User: The target is a serine/threonine protein kinase from unclassified Caudoviricetes.

Target sequence: MANTAHFKDAEFKCKHCGEVKLDQQLVSLLELVRLRFGKPVVVTSGYRCEEHNANVGGAKKSKHILGIAADIKVKGVQPSAVFDFLDDTFPNCYGIGLYSGWVHIDVRQDKARWG

Starting minibinder: MKKLSKKERKLAKRFRKLYKNHDKFKKTKRFIKLDLKVSESEKMRKVLLDVVVDFAKNGPSKKGNKKFYKKLLKFSKEDQEALLATFVFFILNQ

Folding the sequences together gives this model.
């Protein structure tokens, strides 16, 4: 269900097993990011199967395993600007993590911030 | 009482038609062209972002819809169509 105007399911597939799990709310958030900055949004990591998640050192309860998380880069936009937009827009929900080269976003039911 | 103007009612009628026909229209070259038109315009992106964020936070509302239609009236007919079509796309989560 990720066939929106700017995202395809294949962008979120696990790099190990090739399968995809993808929550539509996540795609909607990524569309908002693209709309805000007017630049390509690159999904560097989407769904991870349990084996792939372990191989890349991901947390056992990683939201990437549930298909509700993405690590993203926005061409020409600092990760902190993407983080600030998401945090300002949705101050009371979602998991948002700031890294030196990307932002993690997930559609968890509670709130989490790191970075 | 804050009723829709005649011009705003025409936009609301167009919105409902786009909403009703969304599943077929989203697959057309016409929709893709309209979507690109919004994507390429900072001014149009800002208008769309404002209404989509308001919708996400507050749900559908007559006040929010009227505010959006009022802004649309400042655009050409083609740009009005583009903003309406892309807003419909956003709220249907397609």
């Amino acid at each position: 269900m990720a066939n929106t105007a700017h995202f395809k399911d294949a962008e979120f597939k696990c790099k190990h097993c090739g399968e995809v799990k993808l929550d539509q709310q996540l795609v909607s958030l990524l569309e908002l990011v693209r709309l805000r900055f007017g630049k390509p949004v690159v999904v560097t990591s989407g769904y991870r199967c349990e084996e792939h998640n372990a191989n890349v050192g991901g947390a056992k309860k990683s939201k990437h395993i549930l298909g509700i998380a993405a690590d993203i880069k926005v061409k020409g936009v600092q990760p902190s600007a993407v983080f600030d937009f998401l945090d300002d827009t949705f101050p009371n929900c979602y998991g948002i993590g700031l890294y030196s080269g990307w932002v993690h976003i997930d559609v968890r039911q509670d709130k989490a911030r790191w970075g | 009482m804050k009723k829709l103007s005649k011009k705003e009612r025409k936009l609301a009628k167009r919105f409902r038609k786009l909403y009703k026909n969304h599943d077929k229209f989203k697959k057309t070259k016409r929709f893709i062209k309209l979507d690109l038109k919004v994507s390429e315009s900072e001014k149009m992106r800002k208008v769309l972002l404002d209404v989509v964020v308001d919708f996400a936070k507050n749900g559908p509302s007559k006040k929010g819809n009227k505010k959006f239609y009022k802004k649309l009236l400042k655009f050409s007919k083609e740009d009005q169509e583009a903003l309406l079509a892309t807003f419909v796309f956003f709220i249907l989560n397609q």

Reply: All structures and binding outcomes here are computed, not measured.

User: The first step is p.Ser39Tyr. The binder's Ser39 hydrogen-bonds to target Arg34. Is this an improvement or a regression?

Reply: Neither; predicted binding is on par, so the starting design remains the baseline. The ring lies against target His6, Arg34 and Leu35, perhaps just compensating for the lost hydrogen bond.

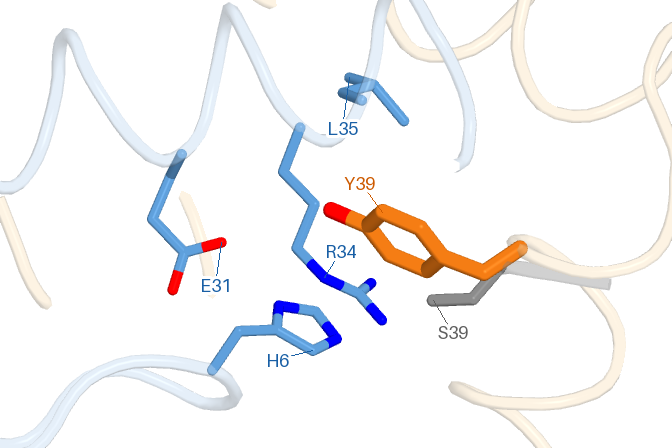
p.Ser39Tyr near target His6, Arg34 and Leu35, with the old side chain gray, the new one orange and target residues blue. Each close-up shows one of several predicted models, with close polar atoms joined by dashes; a bond that most other predictions lack is treated as absent in the text.

User: Binder Ser39 bonds to target Arg34, Leu49 rests against target Leu35, Arg36 and Phe85, and Val52 against target Leu32. Does p.Ser39Thr + p.Leu49Glu + p.Val52Ile tighten or loosen binding?

Reply: It loosens it greatly, by the look of the prediction, which finds no reliable placement. A charge on that largely hydrophobic patch is a plausible cause, though no edit is isolated.

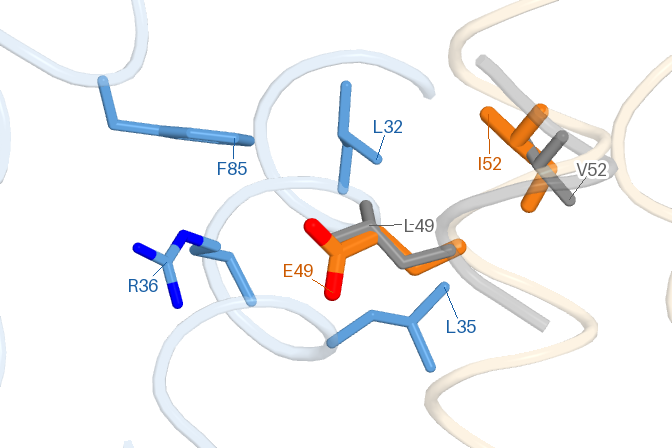
p.Leu49Glu and p.Val52Ile near target Leu32, Leu35, Arg36 and Phe85.

User: Binder Leu36 and Asp79 make no steady contact, while Phe90 touches target Leu32. Can I order p.Leu36Lys + p.Asp79Glu + p.Phe90Met without losing binding?

Reply: Yes, predicted binding improves, and this becomes the baseline. Met90 meets target Glu31, the other new residues stay off the interface, and binder Phe89 leaves target Thr4 and Ala5. These contacts don't explain the gain.

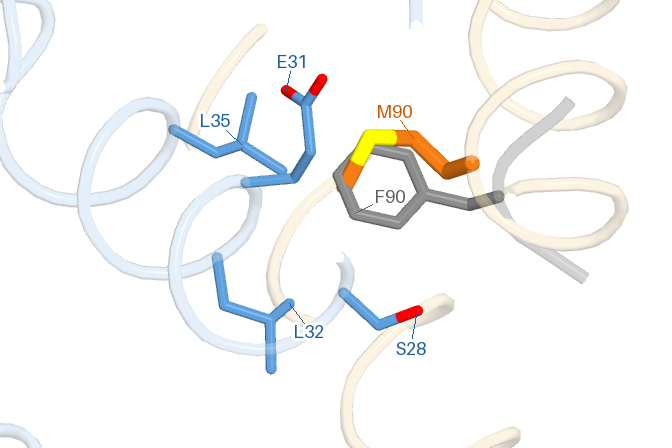
p.Phe90Met near target Glu31 and Leu32.

User: Binder Asp35 touches and hydrogen-bonds to target His6; Gln94 has no steady partner. Would you expect p.Asp35Leu + p.Gln94Asn to help engagement?

Reply: No, it should hinder it. The binder shifts, with Leu35 against target Ala5 and Asn94 bonding to target Ser28. Its former bonds to target His6, Arg34 and Thr89 give way, which may outweigh the new contacts.

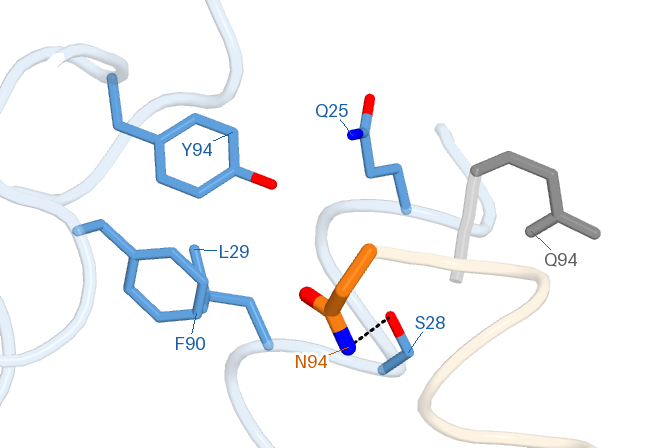
p.Gln94Asn near target Gln25 and Ser28, with the old binder laid onto the new pose.

User: Binder Asp35 holds target His6, Leu49 covers target Leu35, Arg36 and Phe85, and Val53 meets target Thr89. How does p.Asp35Tyr + p.Leu49Trp + p.Val53Gln affect recognition?

Reply: Predicted recognition suffers badly, with no dependable pose. The larger side chains may crowd a close-fitting surface.

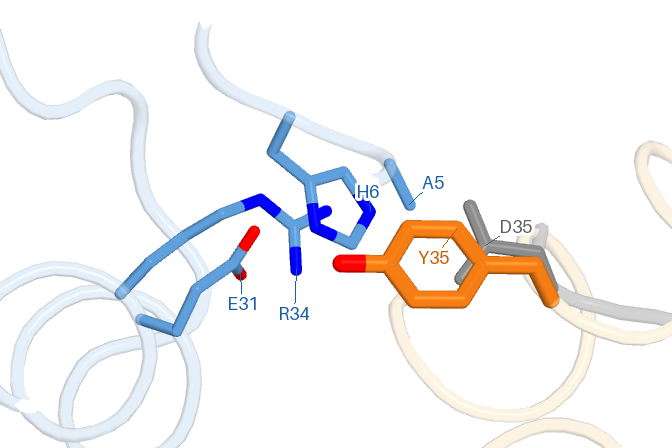
p.Asp35Tyr near target Ala5 and His6, with the variant laid onto the earlier pose.

User: Binder Arg45 touches target Leu35 and Gly38 and bonds to that leucine's backbone. Val52 touches target Leu32, and Gln94 is free. Describe the affinity change from p.Arg45Lys + p.Val52Ala + p.Gln94Leu.

Reply: Predicted affinity falls. In a shifted pose, Lys45 and Ala52 only graze target Leu35 and Leu32. Leu94 reaches target Ser28 and binder Lys57 forms a salt bridge with target Asp88, but these apparently cannot offset the thinner central packing and lost hydrogen bonds.

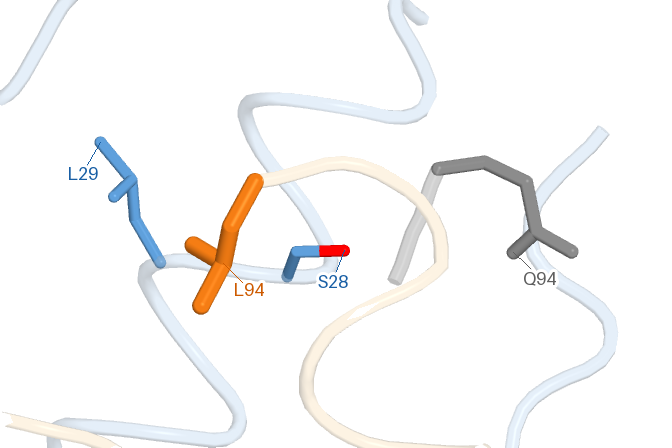
p.Gln94Leu near target Ser28 and Leu29, with the old binder laid onto the new pose.

User: Binder Ser39 still bonds to target Arg34. Against the present baseline, is p.Ser39Tyr an improvement or a regression?

Reply: A predicted improvement, and the new baseline. Tyr39 rests against target Arg34 and Gly38 and hydrogen-bonds to the backbone of target Gly38 and Lys39. Binder Phe89 also regains target Thr4 and Ala5. The same edit was neutral earlier, so its value seems to depend on the surrounding sequence.

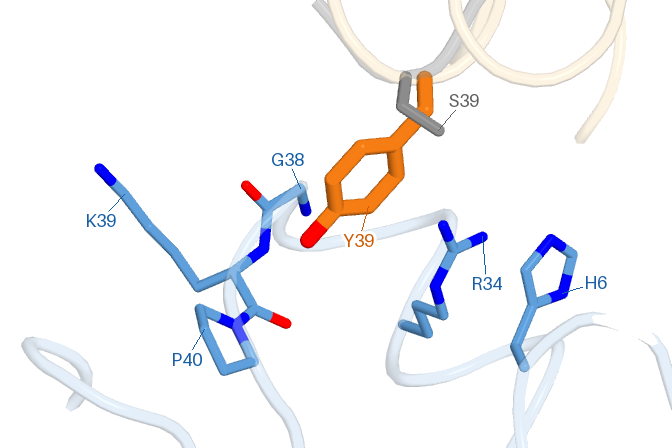
p.Ser39Tyr near target Arg34, Gly38 and Lys39.

User: Binder Lys10 and Lys26 make no steady contact, and Met90 touches target Glu31. Is binding tightened or loosened by p.Lys10Glu + p.Lys26Ser + p.Met90Phe?

Reply: Loosened considerably, in the model. Phe90 touches target Glu31 and Leu32, while binder Tyr39 trades its backbone bonds for packing against target His6 and Leu35. Glu10 and Ser26 stay off the target, and the contacts hardly explain so large a drop.

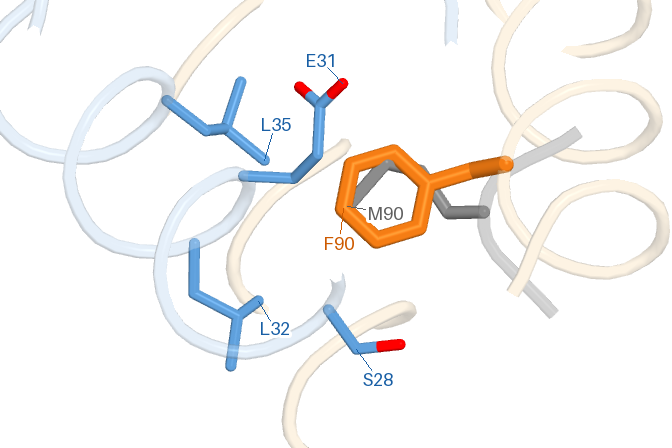
p.Met90Phe near target Glu31 and Leu32.

User: Binder Lys57 touches target Thr89 and bonds to its backbone; binder Phe89 covers target Thr4 and Ala5. Can I order p.Lys57Thr + p.Phe89Leu without losing binding?

Reply: No, predicted binding drops. Thr57 only brushes target Thr89 and Phe90, Leu89 has no steady contact, and binder Tyr39 loses its backbone bonds. Both replacements may lack the reach needed.

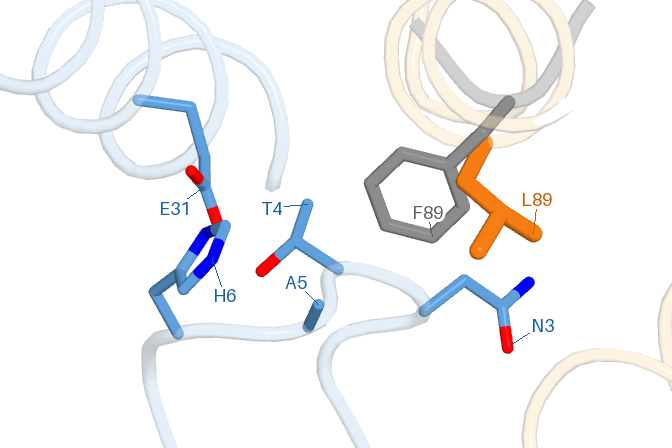
p.Phe89Leu near target Thr4 and Ala5.

User: Binder Tyr39 bonds to the target backbone at Gly38 and Lys39, Arg45 does so at Leu35, and Phe89 covers target Thr4 and Ala5. Would p.Tyr39Phe + p.Arg45Glu + p.Phe89Tyr help engagement?

Reply: No, it should hinder it severely; no convincing complex emerges. Removing the hydroxyl at 39 and reversing the charge at 45 takes away hydrogen-bond donors, which may be why.

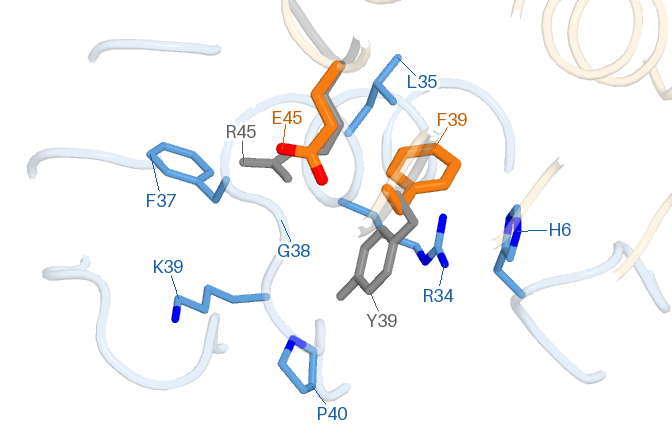
p.Tyr39Phe and p.Arg45Glu near target Leu35, Gly38 and Lys39, with the variant laid onto the earlier pose.

User: Binder Met90 touches target Glu31. What does p.Met90Phe alone do to recognition?

Reply: Predicted recognition suffers. The ring adds target Leu32, but binder Tyr39 again gives up its backbone bonds, a possible cost in this setting. The drop is milder than with p.Lys10Glu + p.Lys26Ser included, suggesting that pair does harm without touching the target.

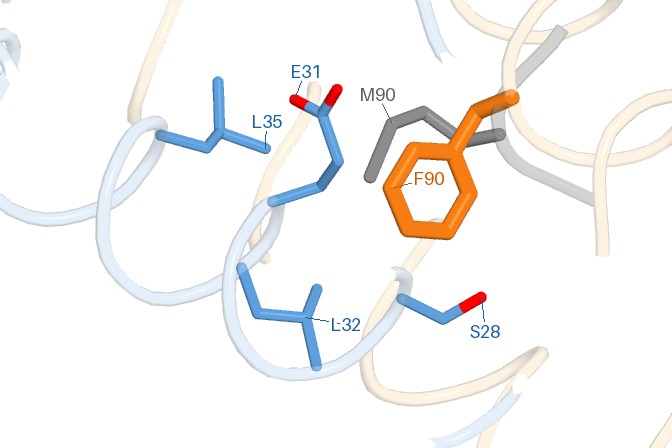
p.Met90Phe alone, near target Glu31 and Leu32.

User: Binder Lys26 and Val51 lack steady contacts, while Leu49 now touches target Leu32, Leu35, Arg36 and Phe85. Describe the affinity change from p.Lys26Ser + p.Leu49Ala + p.Val51Arg.

Reply: Predicted affinity falls steeply, and the binder's position becomes uncertain. Alanine probably leaves the hydrophobic patch underfilled, though the other edits could disturb the binder's fold.

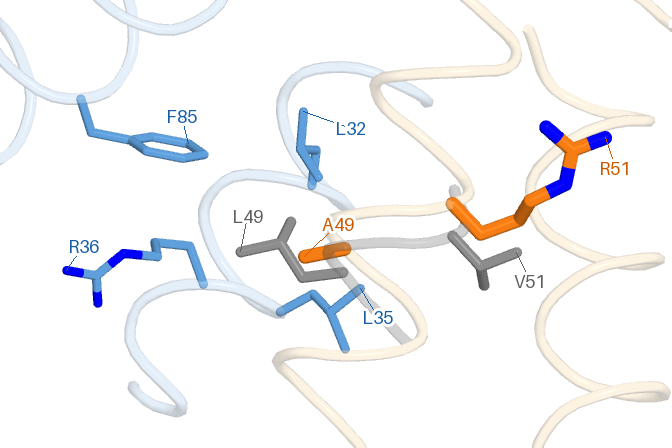
p.Leu49Ala and p.Val51Arg near target Leu32, Leu35, Arg36 and Phe85.

User: Binder Leu48 touches target Leu35, Leu49 fills that same patch, and Lys57 bonds to target Thr89. Is p.Leu48Gln + p.Leu49Met + p.Lys57Tyr an improvement or a regression?

Reply: A large predicted regression, without a trustworthy pose. Methionine stays hydrophobic but changes shape, glutamine brings polarity beside target Leu35, and tyrosine removes the lysine's amine. Any could contribute.

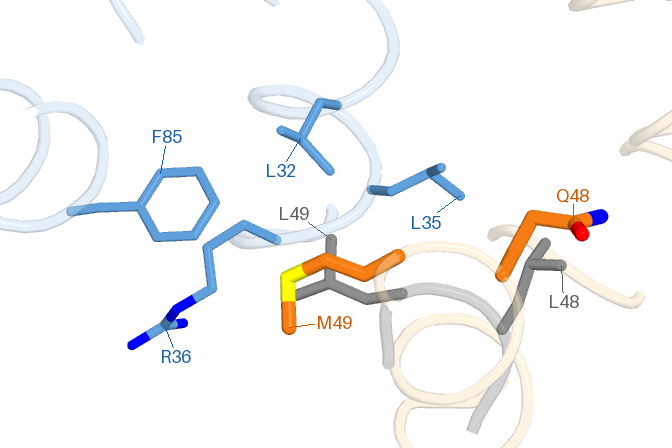
p.Leu49Met and p.Leu48Gln near target Leu32, Leu35 and Phe85.

User: Binder Tyr39 lies against target Arg34 and Gly38, Leu48 against target Leu35, and Lys57 against target Thr89. Does p.Tyr39Arg + p.Leu48Tyr + p.Lys57Arg tighten or loosen binding?

Reply: It looks far looser, as the prediction settles on no clear arrangement. Arg39 might be repelled by target Arg34 and Lys39, and Tyr48 might be too bulky.

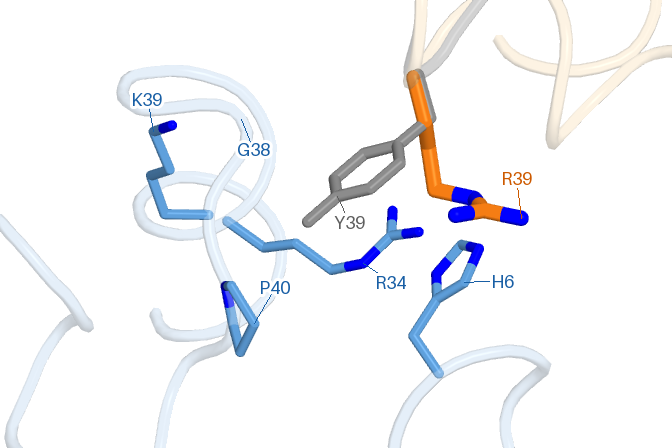
p.Tyr39Arg near target Arg34 and Lys39, with the variant laid onto the earlier pose.

User: Binder Asp35 touches and bonds to target His6. Can I order p.Asp35Glu without losing binding?

Reply: No, binding is expected to drop. Glu35 only skims target Ala5 and His6, and binder Tyr39 loses its backbone bonds. The charge is unchanged, so the extra length probably misplaces the carboxylate.

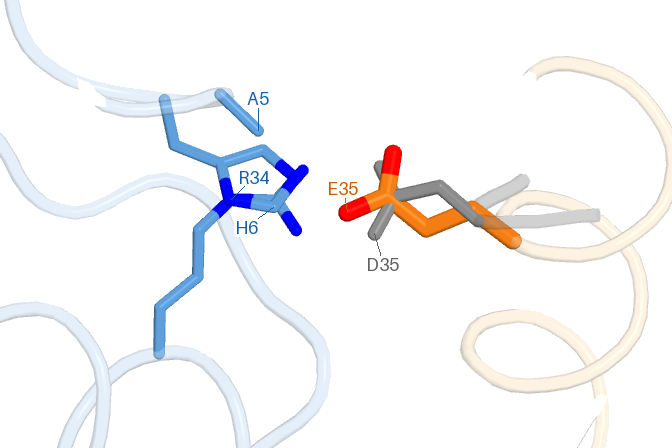
p.Asp35Glu near target Ala5 and His6.

User: Binder Phe89 covers target Thr4 and Ala5, Met90 touches target Glu31, and Asn93 grazes target Thr4 and Gln24. Would p.Phe89Trp + p.Met90His + p.Asn93Leu help engagement?

Reply: No, it should hinder it. Trp89 keeps the same partners, His90 adds target Leu35, and Leu93 meets target Thr4, Ser28 and Glu31. Broader contact isn't enough, perhaps because polar histidine suits the leucine poorly or because binder Tyr39 loses its backbone bonds.

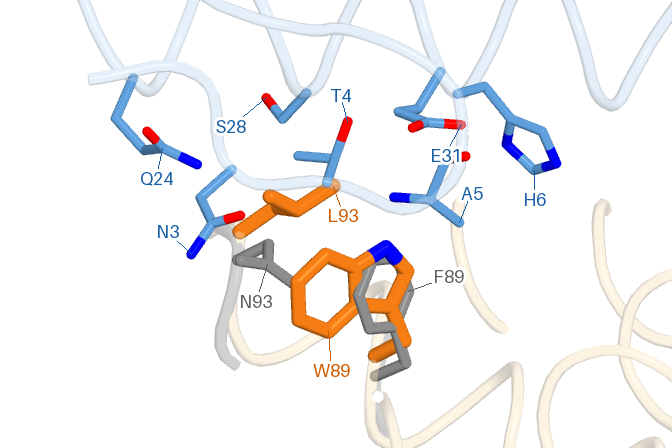
p.Asn93Leu and p.Phe89Trp near target Thr4, Ala5, Ser28 and Glu31.

User: Binder Arg45 bonds to the backbone of target Leu35, and Val52 touches target Leu32. How does p.Arg45Phe + p.Val52Ile affect recognition?

Reply: Predicted recognition suffers greatly, leaving no credible pose. Phenylalanine cannot make that hydrogen bond, and isoleucine may overfill the space at 52.

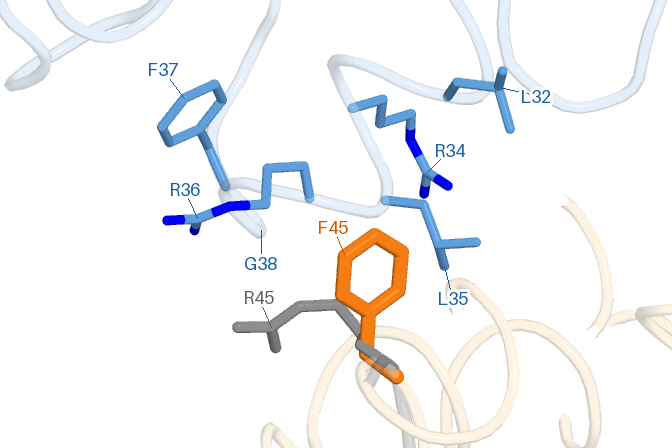
p.Arg45Phe near target Leu35 and Gly38, with the variant laid onto the earlier pose.

User: Binder Asp35 bonds to target His6, and Met90 touches target Glu31. Describe the affinity change from p.Asp35Met + p.Met90Phe.

Reply: Predicted affinity rises sharply, making this the baseline. The binder shifts: Met35 lies against target Thr4, Ala5 and Glu31, and Phe90 against target Glu31, Leu32 and Leu35. Binder Ile32 and the backbone of Lys26 reach target Asn3. Tyr39 loses its bonds to target Gly38 and Lys39, so those are evidently dispensable.

Since p.Met90Phe alone was unfavorable, Met35 seems to be needed, though it is untested by itself. Its flexible, uncharged chain may let the binder settle against the target's N-terminal loop.

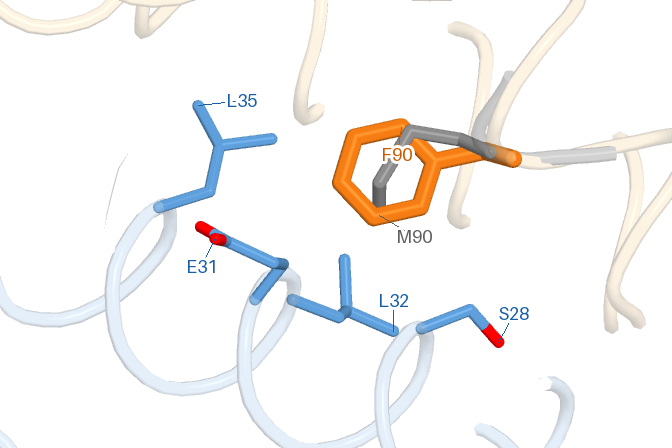
p.Met90Phe near target Glu31, Leu32 and Leu35, with the old binder laid onto the new pose.

User: Binder Leu49 touches target Leu35, Arg36 and Phe85. Is p.Leu49Gln an improvement or a regression?

Reply: A large predicted regression. Gln49 keeps target Leu35 and Arg36 but loses Phe85. This lone edit suggests that a polar amide cannot stand in for leucine on the hydrophobic patch.

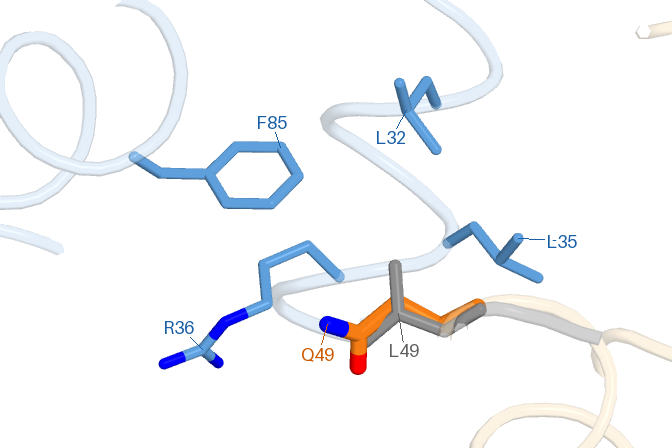
p.Leu49Gln near target Leu35, Arg36 and Phe85.

User: Which design is best overall, and what does this target want?

Reply: The best carries p.Asp35Met + p.Leu36Lys + p.Ser39Tyr + p.Asp79Glu, with Phe90 restored. It is predicted to bind far better than the start, with a confidently modelled interface.

Final sequence: MKKLSKKERKLAKRFRKLYKNHDKFKKTKRFIKLMKKVYESEKMRKVLLDVVVDFAKNGPSKKGNKKFYKKLLKFSKEEQEALLATFVFFILNQ

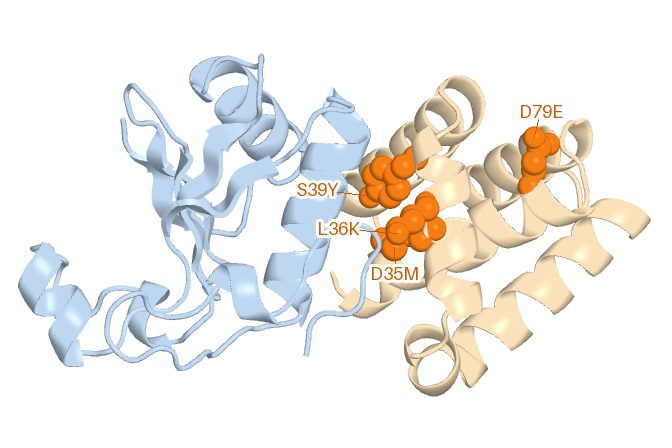
The final complex, with the target pale blue, the binder pale orange and side chains that differ from the start as orange spheres.

The predictions favor close hydrophobic cover of target Leu32, Leu35 and Phe85, supplied by binder Leu48, Leu49, Val52, Val53 and Phe90. Leucine at 49 has the clearest support, since every variant replacing it fares far worse.

Around that core, they favor polar side chains with reach: binder Arg45 bonding to the backbone of target Leu35, Lys57 pairing with target Asp88, and Tyr39 lying against target His6 and Arg34 while bonding to Glu31. Near target Thr4, they favor binder Phe89 and a flexible Met35, the latter paired with Phe90.

They disfavor polarity or size changes in the core, and losing Arg45 or Lys57, although most of that evidence comes from combined edits. Extra contacts alone are no guarantee, and an edit's predicted value can reverse with the rest of the sequence.